Researcher: The target is dephospho-CoA kinase from Staphylococcaceae, the enzyme that completes coenzyme A synthesis. Where does the binder, a nanobody, sit on it?

Modeller: On a mostly helical site with a few adjoining loops. Every structure and effect we discuss comes from a predictive model, and none is a binding measurement.

Researcher: The target sequence is: MNSIIGLTGGIASGKSTASAYIEDRGYPVLDADKFSRKATAKGGPSYPGIIEAFGEDILAPDGEIDRQKLGSIIFSDPRRRKVLNGLVHPEIRRMMNEERDRLLKENHVFLDIPLLFENGLDDQCDITLTVYVDESTQKSRLMERNGLSGAEAESRIGSQMPLSEKRDRSDHVLDNSGSRENLYEQIEQFLAKIEK

The starting nanobody is: QVQLQESGGGLVQPGGSLRLSCTASESLSSINNVGWYRQISGKERELVARIRIKSGSTDYSDSVKGRFTITRDNTKNTVYLQMNSLKRGDTAVYYCNAFLEFLFLELDIWGQGTQVTVSS

Numbering runs sequentially along each chain, without an antibody scheme. Each step is compared with the reference, the best design so far. What happens with Phe102 to Glu, in the binder's CDR3?

Modeller: Phe102 lies against the target's Ile74, Arg81, Leu84 and Asn85. With glutamate, predicted binding is improved, and this becomes the reference. Glu102 leaves Leu84, reaches Phe75 and hydrogen bonds to Asn85. An acid probably suits a spot lined by an amide and a positive arginine.

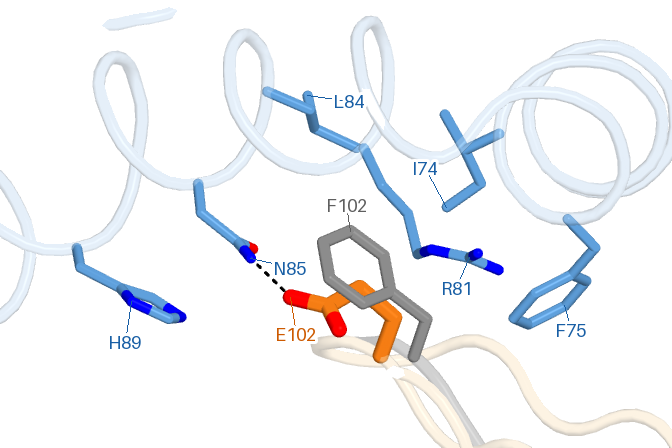
Phe102 to Glu near target Arg81 and Asn85, with the old side chain gray, the new one orange and target residues blue. Throughout, dashed lines are the polar contacts of just the one model drawn; the text goes by what most predictions agree on, which may be fewer bonds.

Researcher: What about Leu100 to Phe together with Leu107 to Lys?

Modeller: Both CDR3 leucines touch the target's Phe75. The modelled interaction gets much stronger, so both substitutions are carried forward. The new residues still meet Phe75, binder Val2 joins them, and binder Phe104 reaches target Leu70, while Glu102 loses Ile74 and Phe75. Aromatic packing by Phe100 may help, with lysine's flexible chain fitting alongside, but their effects cannot be separated.

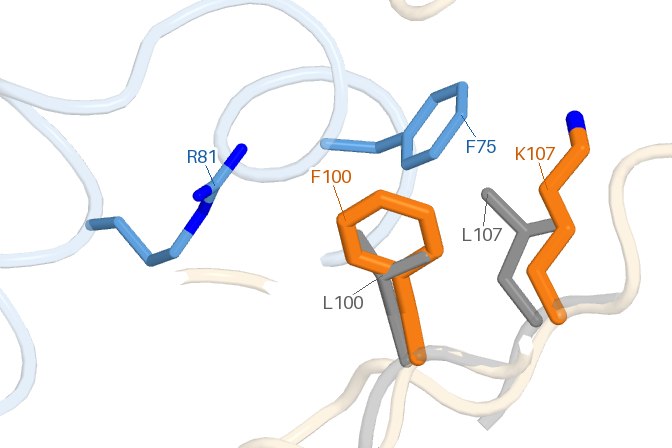
Leu100 to Phe and Leu107 to Lys, beside target Phe75 and Arg81.

Researcher: And Phe104 to Asn with Asp108 to Leu, also in CDR3?

Modeller: Phe104 rests on the target's Thr40, Arg67, Leu70 and Leu84. Asp108 forms a salt bridge with Arg156 and a hydrogen bond to Ser155, though it sits near the like-charged Glu152. This variant is predicted to bind more weakly. Asn104 only grazes Asp33 and Arg67, and Leu108 touches Glu152 with neither polar link. Either loss could outweigh the relief of charge repulsion.

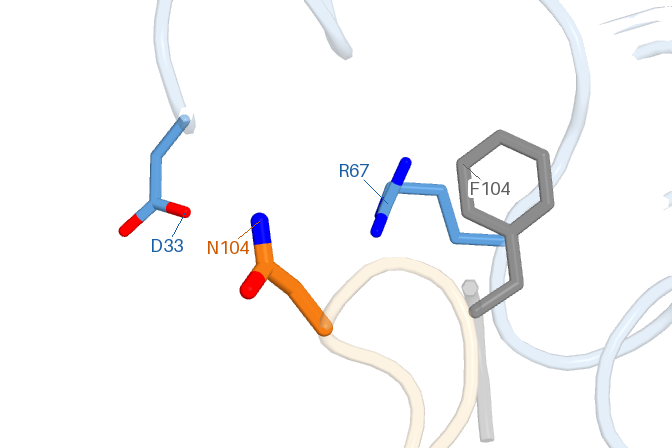
Phe104 to Asn near target Asp33 and Arg67, with the old binder overlaid on the new pose.

Researcher: How does Arg52 to His fare alongside Phe100 to Trp?

Modeller: Arg52, in CDR2, hydrogen bonds to the target backbone at Gly158 and Gln160 and touches Pro162, while Phe100 sits on Phe75. Predicted binding is greatly reduced. His52 contacts Glu118 and Gln160 without those bonds, and Trp100 spreads over Ile74, Phe75 and Arg81. The missing bonds are a plausible cause, though this step alone cannot assign blame.

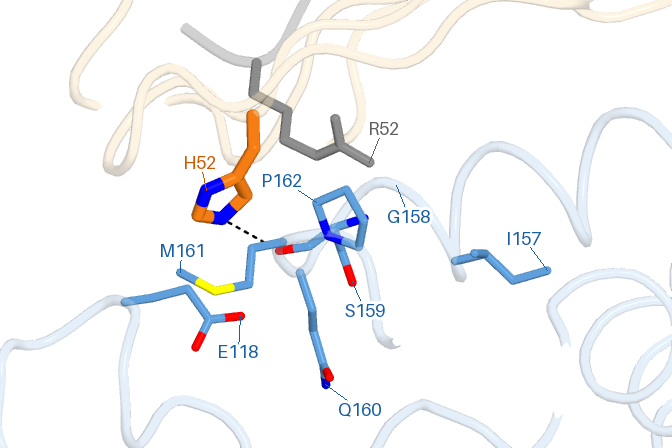
Arg52 to His, with target Glu118, Gly158, Gln160 and Pro162.

Researcher: What does Phe99 to Ala do?

Modeller: This CDR3 ring covers the target's Ser155, Arg156 and Ser159. Without it, the modelled interaction gets much weaker. The variant cannot be placed reliably, so its contacts are unknown. A methyl group presumably leaves empty the space that the ring fills.

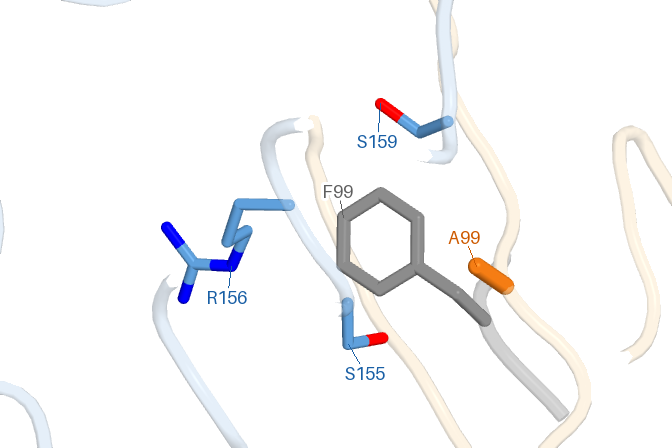
Phe99 to Ala, with target Ser155, Arg156 and Ser159.

Researcher: Suppose the substitutions are Asn32 to Arg and Phe99 to Leu?

Modeller: Asn32, in CDR1, touches target Ser159 and bonds to its backbone, next to the patch under Phe99. The pair reduces predicted binding. Arg32 keeps the contact without the bond, Leu99 reaches only Arg156, and binder Asn33 loses its bonds to the target backbone. Thinner coverage of this helix may be responsible, through either substitution.

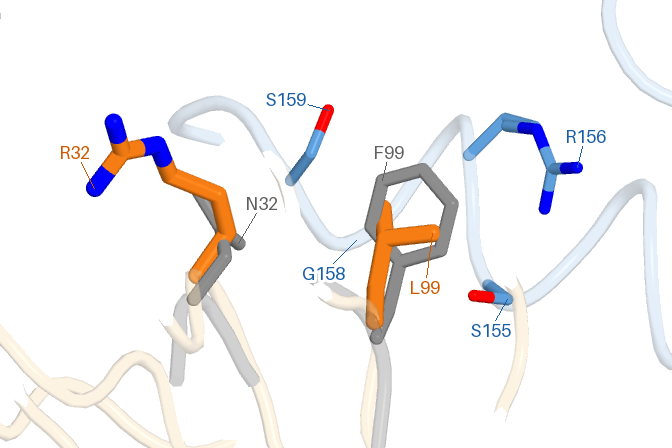
Asn32 to Arg and Phe99 to Leu, near target Ser155, Arg156 and Ser159.

Researcher: What about Phe99 to Met with Leu103 to Ile?

Modeller: Phe99 again starts on Ser155, Arg156 and Ser159, and Leu103, further along CDR3, meets the target's Leu84 and Val88. The design is predicted to bind far more weakly. Met99 retains only Ser159, while Ile103 shifts to Val88 and His89. A flexible chain may be a poor replacement for a flat ring, although isoleucine's branching could also matter.

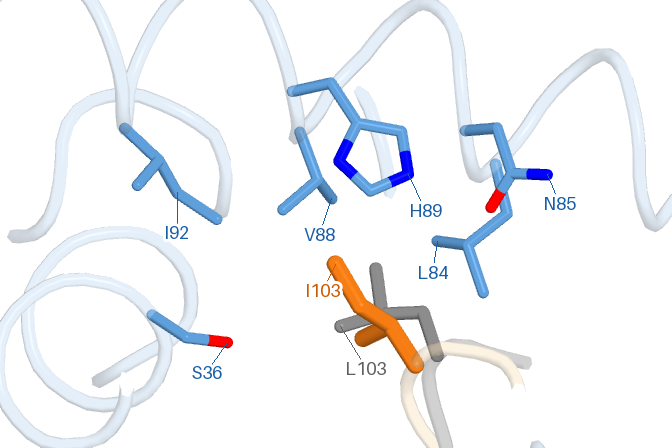
Leu103 to Ile, among target Leu84, Val88 and His89.

Researcher: And Arg52 to His by itself?

Modeller: Arg52 supplies those bonds to the backbone of target Gly158 and Gln160. The modelled interaction gets much weaker, so this substitution is harmful even without Trp100. His52 touches Glu118, Gln160 and Met161 but makes neither bond, and binder Asn32 and Asn33 each lose a backbone bond too. Histidine likely lacks the reach and the spread of donors that let arginine engage backbone carbonyls.

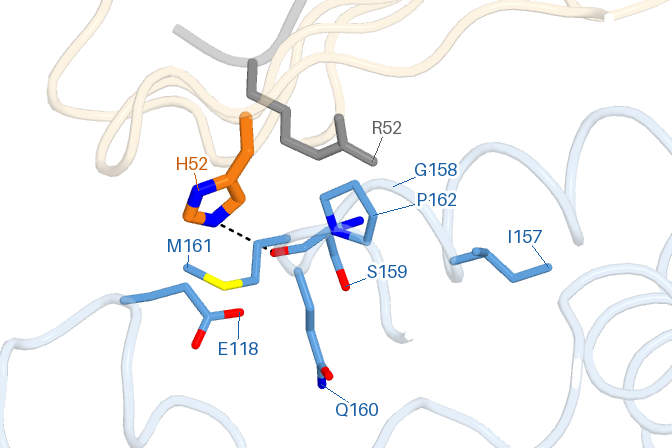
Arg52 to His, beside target Glu118, Gly158, Gln160 and Met161.

Researcher: How does Asn32 to Gln compare with the reference?

Modeller: Asn32 has its contact and backbone bond with target Ser159. Predicted binding is essentially unchanged, and the reference stays. The longer Gln32 still touches Ser159 but drops the bond. That bond may be dispensable, or offset by new contacts from binder Phe100 to Arg81 and binder Leu105 to Gly71.

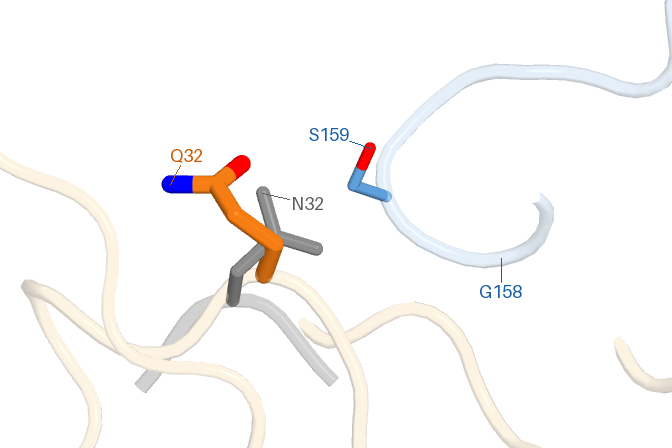
Asn32 to Gln, next to target Gly158 and Ser159.

Researcher: What happens with Ile109 to Leu?

Modeller: Ile109, at the end of CDR3, touches target Phe75. The modelled interaction is about as strong as before, and the substitution is not kept. Leu109 has no consistent partner on the target, which suggests that this particular contact with Phe75 contributes little.

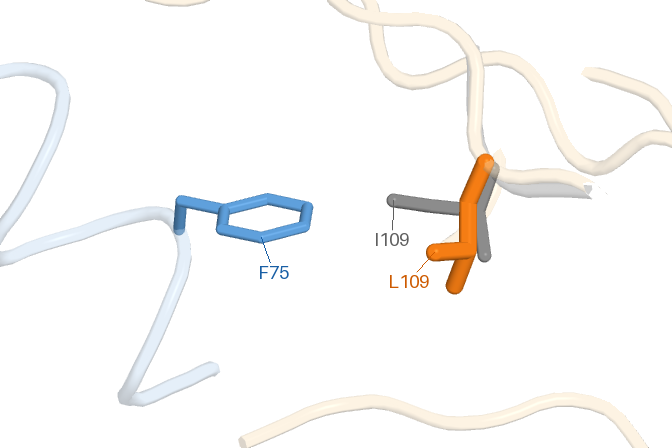
Ile109 to Leu, with target Phe75.

Researcher: And Asn33 to Leu, in CDR1?

Modeller: Asn33 lies against target Gly158 and hydrogen bonds to the backbone there and at Ser155. With leucine, the nanobody is predicted to bind more weakly. Leu33 touches both residues but bonds to neither, and binder Asn32 loses hold of Ser159. Similar size seems insufficient where the target offers polar backbone groups.

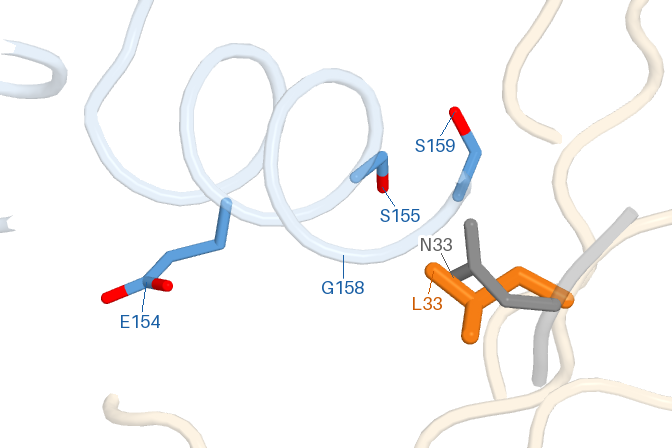
Asn33 to Leu, near target Ser155, Gly158 and Ser159.

Researcher: What comes of pairing Ser30 to Asp with Phe99 to Leu?

Modeller: Ser30, in CDR1, hydrogen bonds to target Arg81, and Phe99 spans Ser155, Arg156 and Ser159. Predicted binding is sharply reduced. Asp30 gains a salt bridge with Arg81, but Leu99 touches only Ser159, and binder Arg50 loses its salt bridge to Glu135. Neither substitution is isolated, though the result fits the other steps that remove the ring at 99. A new salt bridge does not guarantee a net gain.

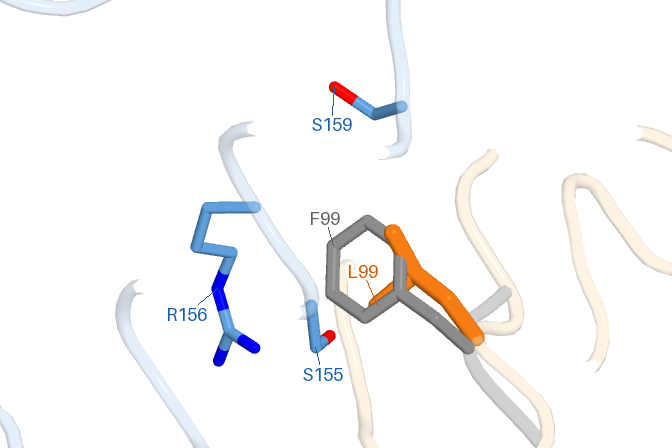
Phe99 to Leu, against target Ser155, Arg156 and Ser159.

Researcher: What about Glu102 to Arg?

Modeller: In the reference, Glu102 leans on target Arg81 and hydrogen bonds to Asn85. Reversing the charge makes the modelled interaction much weaker. Arg102 contacts Phe75 and bonds to its backbone, but gives up Asn85 and puts a positive charge beside Arg81. Repulsion and the lost bond probably outweigh what it gains.

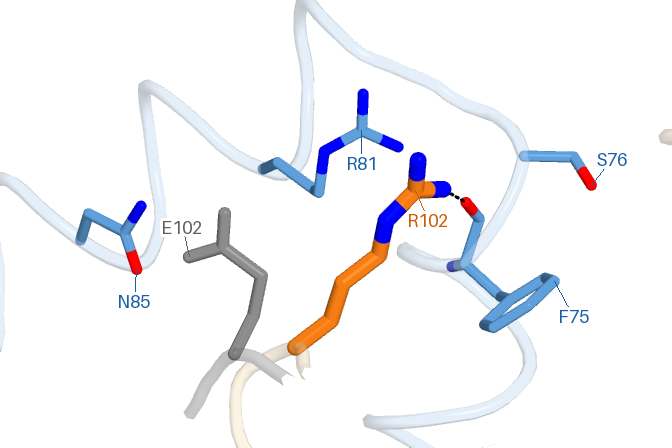
Glu102 to Arg, with target Phe75, Arg81 and Asn85.

Researcher: How does Leu105 to Lys turn out?

Modeller: Leu105, in CDR3, nestles against the target's Ile74 and Phe75. Here predicted binding is reduced. Lys105 touches Gly71 and Phe75 but no longer Ile74. This nonpolar patch likely suits a branched hydrocarbon better than a charged group that needs water around it.

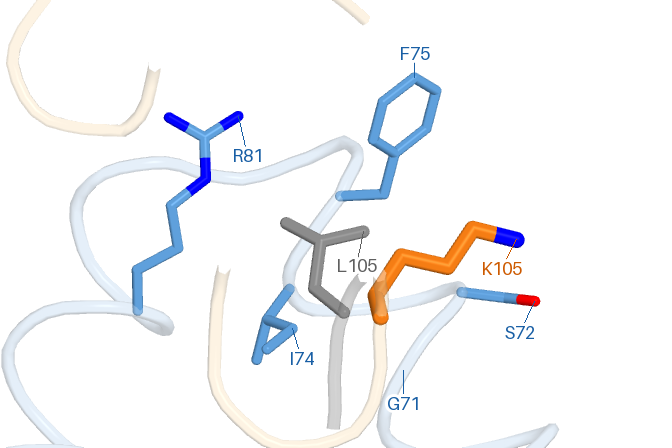
Leu105 to Lys, beside target Gly71, Ile74 and Phe75.

Researcher: And Lys107 to Phe?

Modeller: Lys107 lies along target Phe75. The variant is predicted to bind much more weakly. Phe107 also touches Phe75, but the binder's Phe100 and Val2 both lose their contact with it. The added ring may compete for a surface that is already occupied, disturbing the packing around it.

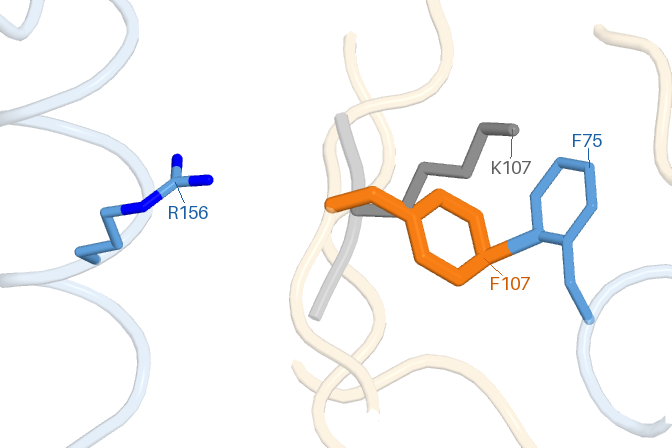
Lys107 to Phe, with target Phe75 and Arg156.

Researcher: What does Asn32 to Met give?

Modeller: Asn32, as before, touches target Ser159 and bonds to its backbone. The modelled interaction gets stronger, making this the new reference. Met32 rests on Ser159 without the bond. Elsewhere, binder Lys54 bonds to Asn119, Phe100 reaches Arg81 and Leu105 reaches Gly71, while binder Ser30 and Glu101 lose hydrogen bonds. Methionine may offer better nonpolar packing, but glutamine produces nearly the same contacts, so they do not fully explain the gain.

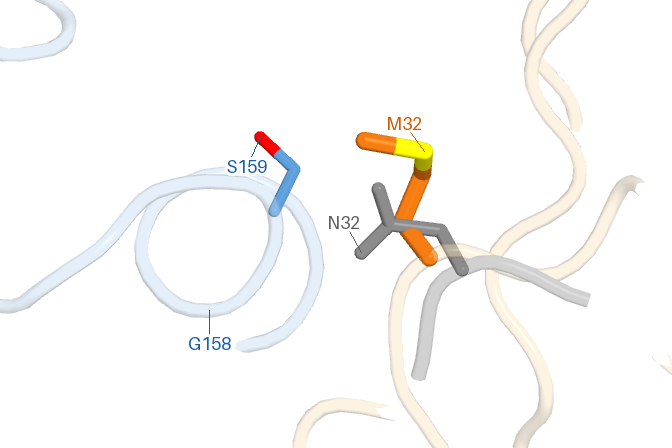
Asn32 to Met, next to target Gly158 and Ser159.

Researcher: From that reference, what about Glu102 to Gly?

Modeller: Glu102 still touches target Arg81 and bonds to Asn85. Predicted binding is reduced, so glutamate stays. Gly102 makes no lasting contact, although binder Ser30 regains its bond to Arg81 and binder Glu106 pairs with Arg156. The glutamate side chain thus seems useful in itself, and glycine may also loosen the loop.

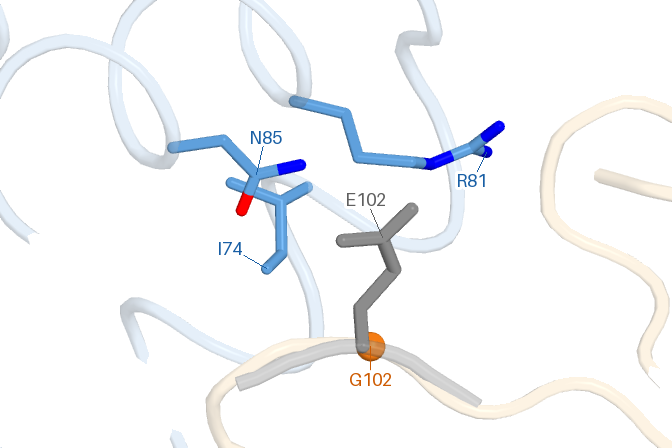
Glu102 to Gly, near target Ile74, Arg81 and Asn85.

Researcher: Which design is best overall?

Modeller: The one carrying Asn32 to Met, Leu100 to Phe, Phe102 to Glu and Leu107 to Lys. It is predicted to bind far more tightly than the starting nanobody, and its interface is modelled with confidence.

Its sequence is: QVQLQESGGGLVQPGGSLRLSCTASESLSSIMNVGWYRQISGKERELVARIRIKSGSTDYSDSVKGRFTITRDNTKNTVYLQMNSLKRGDTAVYYCNAFFEELFLEKDIWGQGTQVTVSS

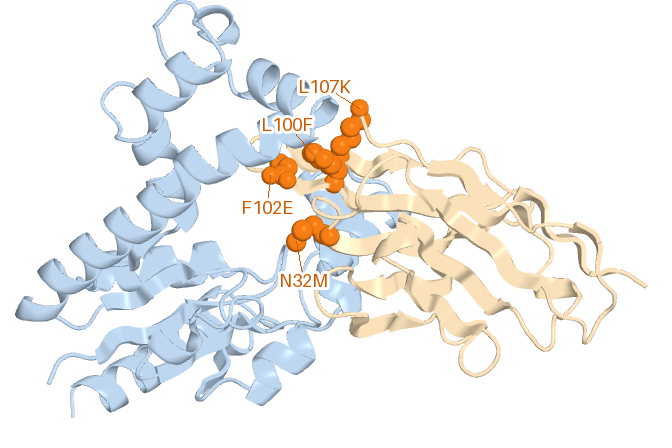
The whole final complex, with the target pale blue, the binder pale orange and the side chains that differ from the start as orange spheres.

Researcher: So what does this target want from a binder?

Modeller: Along the target's stretch from Ser155 to Gln160, the predictions favor side chains that hydrogen bond to the backbone, namely the binder's Arg52 and Asn33, beside the aromatic ring of Phe99. Binder position 32 can do without its hydrogen bond, and methionine fares best among the residues tried there.

Around the target's Ile74 and Phe75, they favor a nonpolar Leu105 and the combination of Phe100 with Lys107, while binder position 109 tolerates either isoleucine or leucine. Facing target Arg81 and Asn85, they favor an acidic hydrogen bond acceptor, Glu102. The binder's Phe104 and Asp108 are worth retaining, though the evidence covers them only as a pair.

The predictions argue against removing the ring at 99, trading the backbone bonds at 33 or 52 for simple contact, placing a positive charge at 102 or 105, stripping the side chain from 102, or adding another aromatic ring at 107.